Interviewer: A glutamate jutting from a helix marks this site on a heavy-metal-associated domain-containing protein from Thermotogota. The binder is a nanobody.

The target is: MADQSEVKVPDMSCNHCVKRISNALKEGGIETFHIDLEKKEVRVNTTQLREVLHILEKIDYPGSVSK

The starting binder is: QVQLVESGGGLVQAGGSLRLSCAVSGRISLTYATGWFRQAPGKEREFVATIRDLTGRTLYADSVKGRFTISRDTAKNMVFLQMNSLKIEDTALYYCAVSEQASRKWKVSEKDYAYWGQGTQVTVSS

Predicted starting complex, target first:
């Protein structure tokens, strides 16, 4: 199974936020991800983690790696 | 976890310069921001500067803006504080600290930082 990482995104608070994040990840070439609004997390392939973090910072939804 | 070791403190004359280093080790993937704080004798520890580890964006306390520069060497996992035009009131024990939590809000409070070094003394004389 591909290794996945969980990214906390504390400022993701609504469905509009989810749409913005989803669109930005797709535009950045991130093909596989899951967004959980309730947990305020994004799950991505670990090989793409740094690019995901850059994308999130650029759109002002900064993220950090979960433990 | 994350371990922090400061170095570079010392005695310097007013108007002089000093460069502090912060070596960051351990689970570096947990870091979001690295900051500098300082504590003069008998005073509360105060915010000096912070850098966002990934983007290099920075924020400074008003009292040091234009004189101090925070920077990061990603390859060495080092954070630096270049202190120019030092004043007597800059005398303090300087700490580096790491925050693991992302946030739009800048990390300017002690409570925003989970891991702390032991400090390095800076003494500015007239």
């Amino acid at each position: 199974m591909a290794d996945q990482s969980e990214v906390k995104v504390p400022d993701m608070s609504c469905n509009h936020c989810v749409k913005r994040i989803s669109n930005a990840l797709k535009e950045g070439g991130i093909e596989t991800f899951h967004i959980d609004l309730e947990k305020k997390e994004v799950r991505v392939n670990t090989t793409q983690l740094r690019e995901v973090l850059h994308i999130l910072e650029k759109i002002d939804y900064p993220g950090s790696v979960s433990k | 976890q994350v371990q922090l070791v400061e170095s570079g403190g010392g005695l310097v004359q007013a108007g002089g310069s000093l460069r502090l280093s912060c070596a960051v080790s351990g689970r570096i993937s947990l870091t979001y921001a690295t900051g500098w704080f300082r504590q003069a004798p008998g005073k509360e520890r105060e915010f000096v500067a912070t850098i966002r580890d990934l983007t290099g964006r920075t924020l400074y306390a008003d009292s040091v803006k234009g004189r101090f520069t925070i920077s990061r060497d990603t390859a060495k996992n080092m954070v630096f504080l270049q202190m120019n035009s030092l004043k007597i009131e800059d005398t303090a024990l300087y700490y580096c600290a790491v925050s693991e939590q992302a946030s739009r809000k800048w990390k300017v409070s002690e409570k925003d930082y989970a891991y702390w070094g032991q400090g390095t003394q800076v003494t500015v004389s007239s």

How do they meet?

Designer: All structures and binding effects here are computed, not measured. Numbering is sequential, without an antibody scheme. That glutamate, target Glu57, meets binder Tyr32 in CDR1 and Arg52 and Thr55 in CDR2. The binder's CDR3 follows the target strand at Ser64 and reaches loops carrying Asp11 and Asp60.

Interviewer: Would L54Y with R104P be a gain or a loss for binding?

Designer: A large predicted loss. In the parent sequence, binder Leu54 rests against target Leu53 and His54, while Arg104 forms a salt bridge to target Asp60 and a backbone hydrogen bond to Asp11. The variant has no reliable pose. Proline lacks both charge and a backbone NH, but either mutation could be responsible.

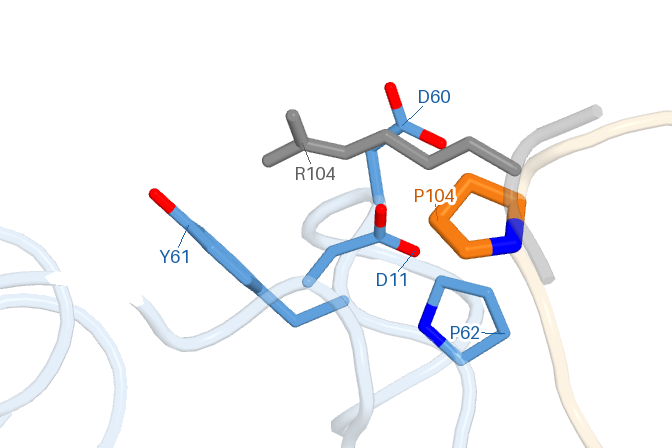
R104P, old side chain gray and new orange, with target Asp11, Asp60, Tyr61 and Pro62 in blue. These views use one predicted model apiece and draw its polar contacts as dashes; the text follows the consensus of the predictions, so the two can differ.

Interviewer: Does A102V raise binding?

Designer: It doesn't; it lowers predicted binding. Ala102 in CDR3 nestles against target Pro62, Gly63 and Ser64, with a backbone hydrogen bond to Ser64. With valine the placement is uncertain, perhaps because its branches need more room.

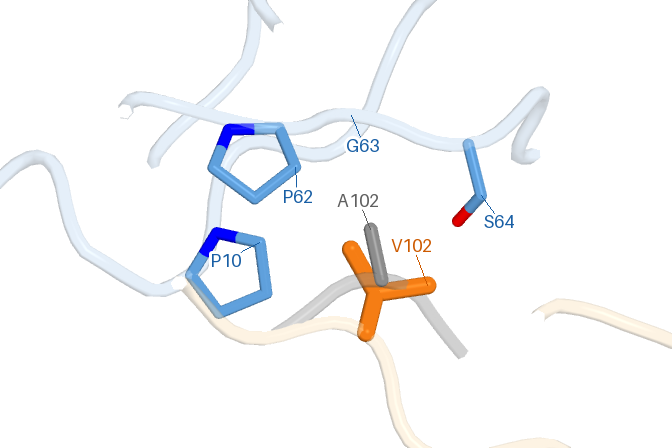
A102V with target Pro10, Pro62, Gly63 and Ser64.

Interviewer: Is R104K a stronger or weaker binder than the parent sequence?

Designer: A weaker one, as modelled, with no dependable pose. Lysine keeps the charge, so arginine's flat, hydrogen-bonding guanidinium probably matters around target Asp60.

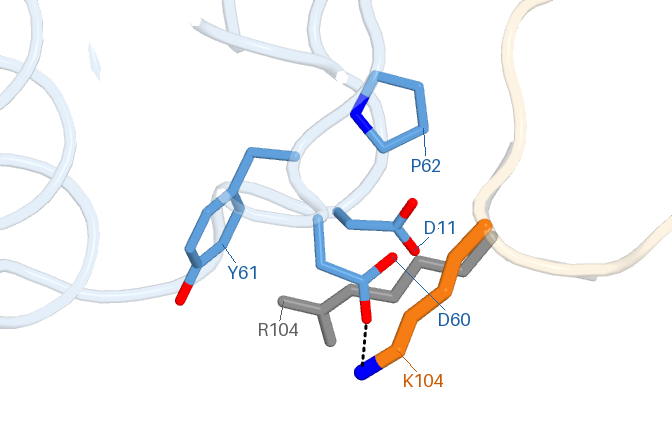
R104K with target Asp11, Asp60, Tyr61 and Pro62.

Interviewer: Is R52Q a gain or a loss?

Designer: A large computed loss. Neutral glutamine cannot replace binder Arg52's salt bridge to target Glu57, and no clear binding mode emerges. That need not mean the bridge is arginine's only contribution.

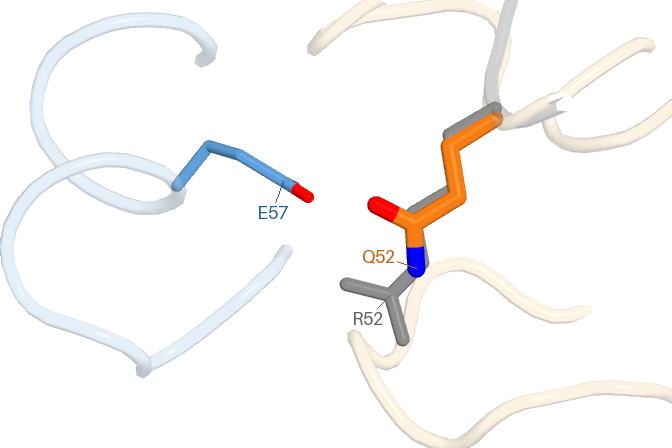
R52Q with target Glu57.

Interviewer: Say whether E100L raises binding.

Designer: It does in the prediction, and this becomes the parent sequence. This CDR3 position keeps its backbone hydrogen bond to target Ser64, and binder Leu30 now touches target Val65. Shedding a charge may help the loops settle against the strand.

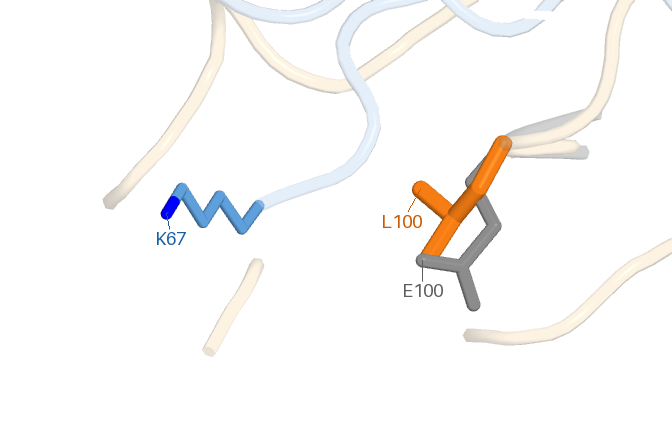
E100L with target Lys67.

Interviewer: Does T34V with T55S make a stronger binder or a weaker one?

Designer: A stronger one, by prediction, and both carry forward. Binder Ser55 lies against target Glu57 as threonine does and adds a hydrogen bond, while binder Arg52 loses its salt bridge. Position 34 in CDR1 has no stable target contact either way. Neither mutation can claim the credit alone.

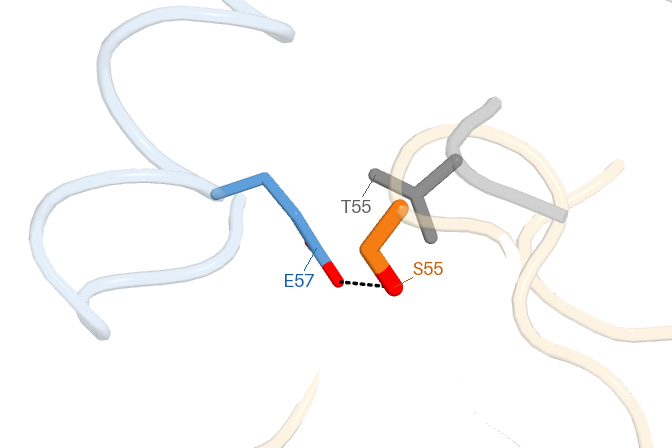
T55S with target Glu57.

Interviewer: Would S55A with R104K be a gain or a loss?

Designer: A large predicted loss, without a trustworthy pose. Alanine removes the hydroxyl that bonds to target Glu57, and lysine removes the guanidinium beside target Asp60. R104K is unfavorable alone, so alanine's share is unclear.

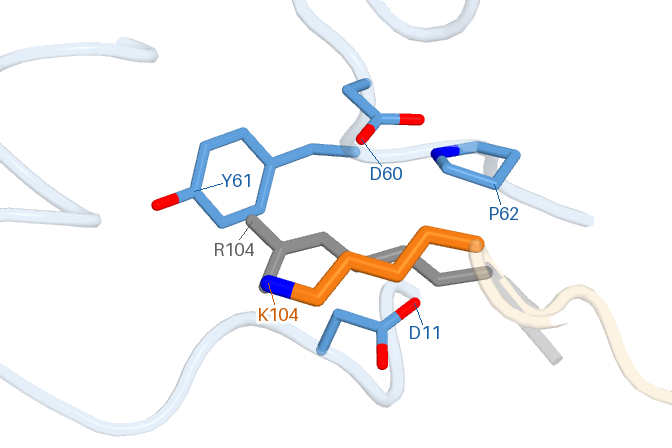
R104K with target Asp11, Asp60, Tyr61 and Pro62.

Interviewer: Does I28T raise binding?

Designer: It doesn't; predicted binding is about flat, so Ile28 stays. Neither side chain at this CDR1 position steadily engages the target.

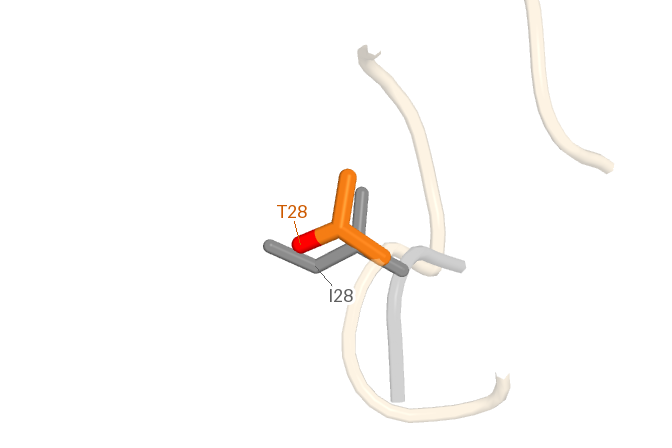
I28T in the binder.

Interviewer: Which describes R52Y with L100T, stronger or weaker?

Designer: Much weaker, as computed, with uncertain placement. In the parent sequence, binder Arg52 only grazes target Glu57, and binder Leu100 bonds to target Ser64 through the backbone. An aromatic ring or a beta-branched threonine might distort its loop, but their effects cannot be separated.

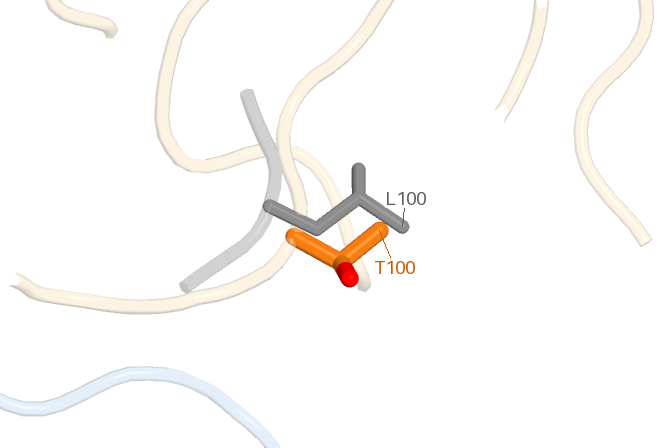
L100T in the binder.

Interviewer: Is D53M a gain or a loss?

Designer: A large modelled loss. Asp53 in CDR2 brushes target Arg50, while methionine makes no lasting contact. Binder Leu30 gains contact with target Leu49 and Leu53, and binder Thr31 with Leu53. However, binder Tyr32 loses its bond to target Glu57 and its contact with Pro62, and binder Leu100 loses its bond to target Ser64. The new packing apparently fails to compensate.

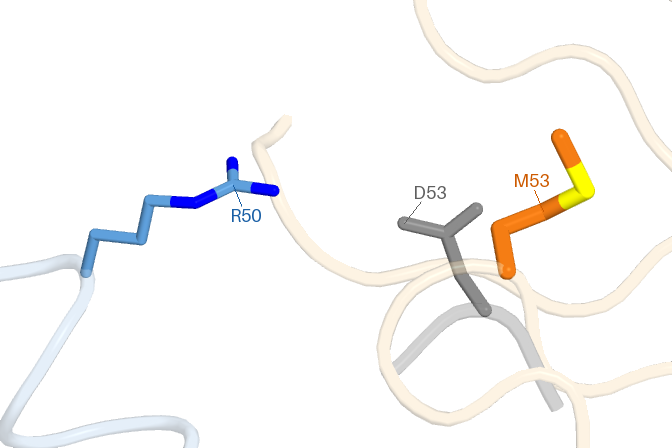
D53M with target Arg50.

Interviewer: Say whether A102W raises binding.

Designer: It doesn't; predicted binding falls sharply, leaving no convincing pose. Tryptophan probably cannot fit where alanine's methyl sits against target Pro62, Gly63 and Ser64.

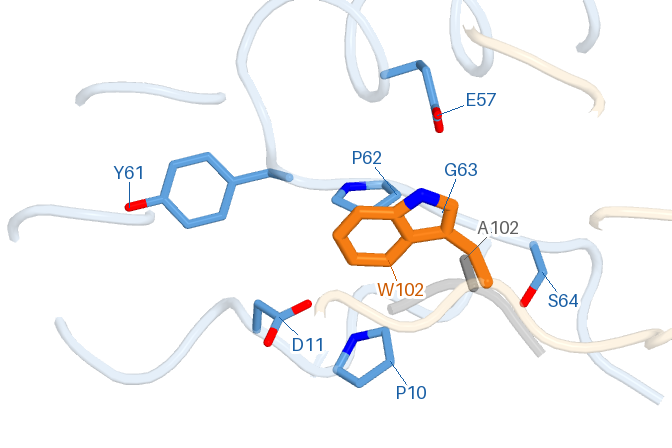
A102W with target residues including Pro62, Gly63 and Ser64.

Interviewer: Is the design with S99L and K107A stronger or weaker?

Designer: Stronger, as predicted, and it becomes the parent sequence. Neither CDR3 position holds a target contact before or after, so contacts don't explain it. An effect on loop shape is possible.

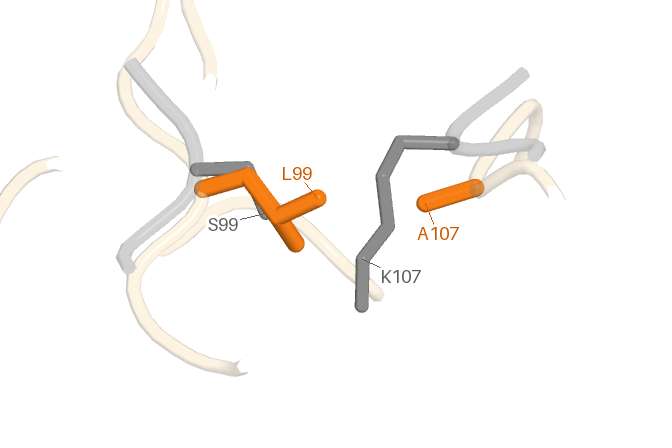
S99L and K107A in the binder.

Interviewer: Would L100I with R104D be a gain or a loss?

Designer: A large computed loss, with no reliable pose. Aspartate would bring negative charge toward target Asp11 and Asp60, making repulsion plausible. Isoleucine's branching could also disturb the backbone bond to target Ser64.

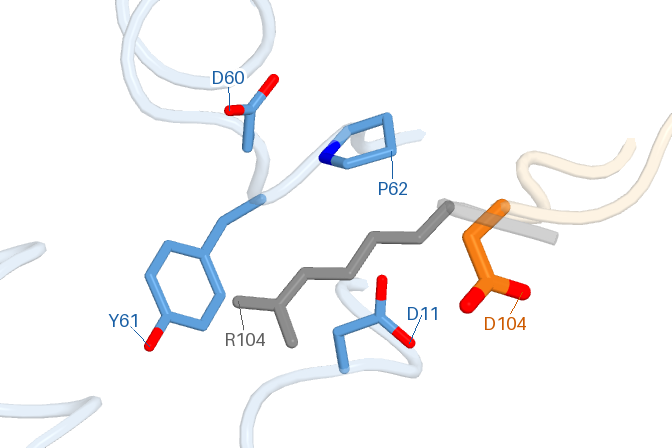
R104D with target Asp11, Asp60, Tyr61 and Pro62.

Interviewer: Does S103N raise binding?

Designer: No, it greatly lowers predicted binding. Ser103 in CDR3 only skims target Asp11 and Pro62, yet asparagine leaves the pose unresolved. Such light contacts explain little, though the turn between binder Ala102 and Arg104 may need a small residue.

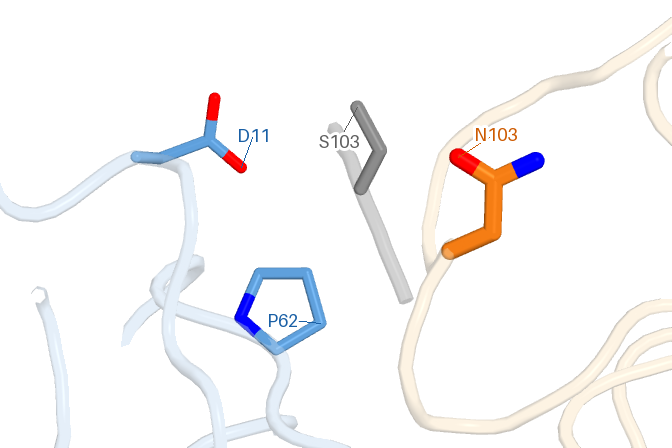
S103N with target Asp11 and Pro62.

Interviewer: Is Y32F with A102Q stronger or weaker?

Designer: Far weaker in the prediction, with no settled placement. Phenylalanine lacks the hydroxyl binder Tyr32 offers target Glu57, and glutamine may crowd target Pro62 through Ser64. Either or both could matter.

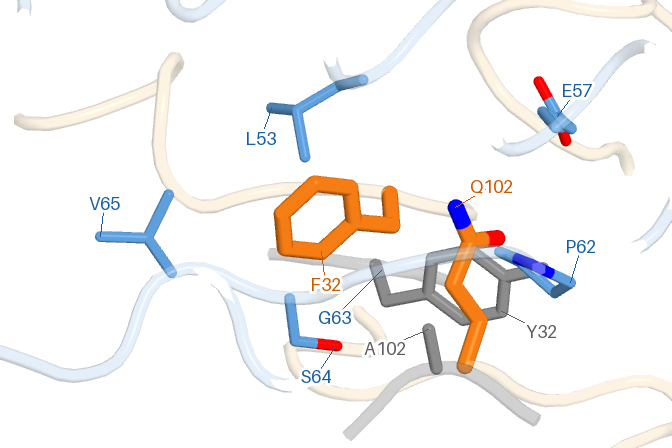
A102Q and Y32F with target residues including Glu57, Pro62 and Ser64.

Interviewer: Is S103V a gain or a loss?

Designer: A predicted loss. Valine gains contact with target Pro10, but binder Arg104 loses its hydrogen bond and packing with target Tyr61. As with asparagine, extra bulk here may unsettle the neighboring arginine.

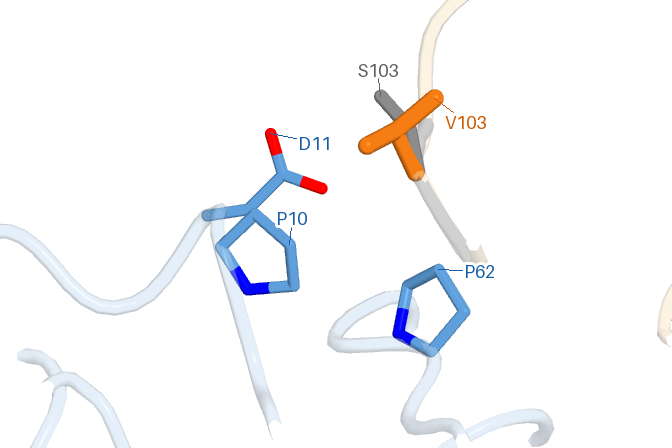
S103V with target Pro10, Asp11 and Pro62.

Interviewer: Say whether R104K raises binding in the current parent sequence.

Designer: It doesn't; modelled binding drops. Lysine keeps the backbone bond to target Asp11 and lies against Asp11, Asp60 and Pro62. It lacks arginine's salt bridge to Asp60 and its hydrogen bonds to Tyr61 and the Asp60 backbone, suggesting that charge alone is insufficient.

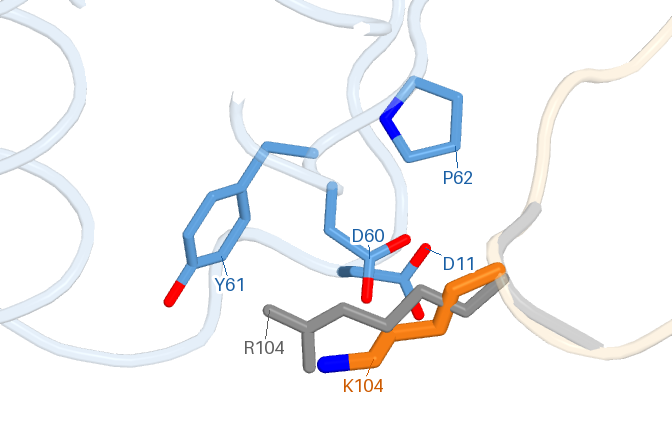
R104K with target Asp11, Asp60, Tyr61 and Pro62.

Interviewer: Does A102G give a stronger binder or a weaker one?

Designer: A much weaker one, as computed. Glycine loses alanine's hold on target Pro62 through Ser64, the pose shifts, and binder Arg104 loses its bond to target Tyr61. Alanine seems large enough to fill the space and steady the backbone, yet small enough to fit.

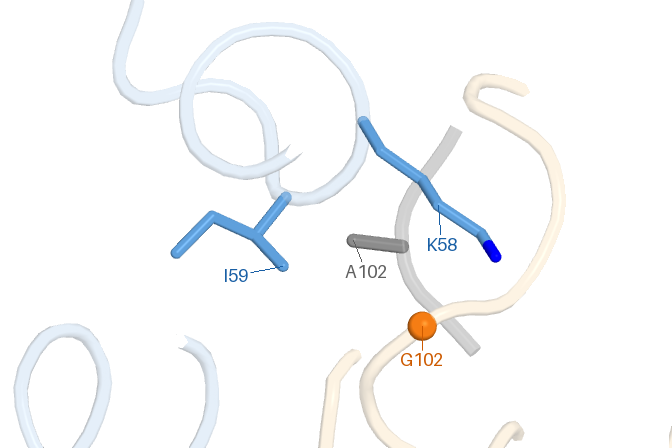
A102G with target Lys58 and Ile59.

Interviewer: Would D53M be a gain or a loss in the current parent sequence?

Designer: A predicted gain, and it is kept. Neither aspartate nor methionine steadily touches the target here, so contacts offer no explanation. The parent sequence differs from that of the earlier D53M design only by S99L and K107A, so a mutation's effect can reverse with its background.

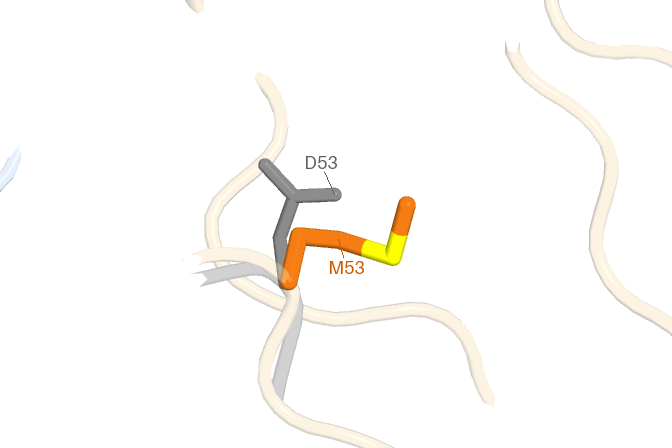
D53M in the binder.

Interviewer: Which design comes out best overall?

Designer: That one, carrying T34V, D53M, T55S, S99L, E100L and K107A. It is predicted to bind far better than the start, with a confidently modelled interface.

Its sequence is: QVQLVESGGGLVQAGGSLRLSCAVSGRISLTYAVGWFRQAPGKEREFVATIRMLSGRTLYADSVKGRFTISRDTAKNMVFLQMNSLKIEDTALYYCAVLLQASRKWAVSEKDYAYWGQGTQVTVSS

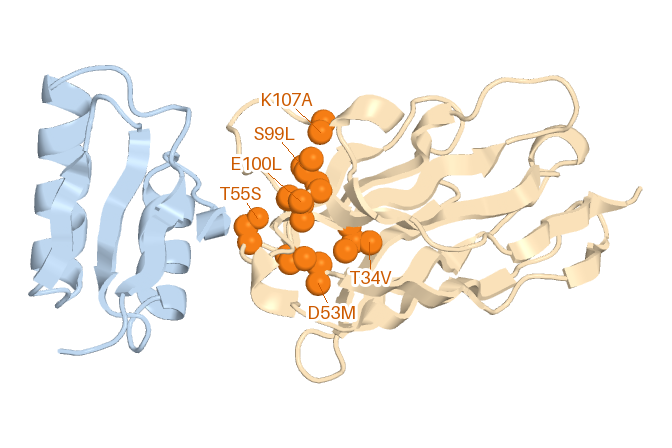
The final complex, target pale blue and binder pale orange, with side chains that differ from the start as orange spheres.

Interviewer: What does this target want from a binder?

Designer: The predictions favor a closely fitted CDR3: arginine at 104 for target Asp11 and Asp60, alanine at 102 against target Pro62 through Ser64, and a small serine between them. At binder position 100, whose backbone bond reaches target Ser64, they prefer leucine to glutamate.

Along the helix, the favored design has binder Tyr32 hydrogen-bonding to target Glu57, binder Ser55 resting against that glutamate, and hydrophobic binder Leu54 covering target Leu53 and His54. These positions change only in paired mutations, so their requirements are less certain. Binder Leu30 adds nonpolar contact with target Val65.

The predictions argue against replacing binder Arg104, even with lysine, enlarging or shrinking Ala102, and adding bulk at Ser103. They also favor keeping Arg52, although its salt bridge does not persist.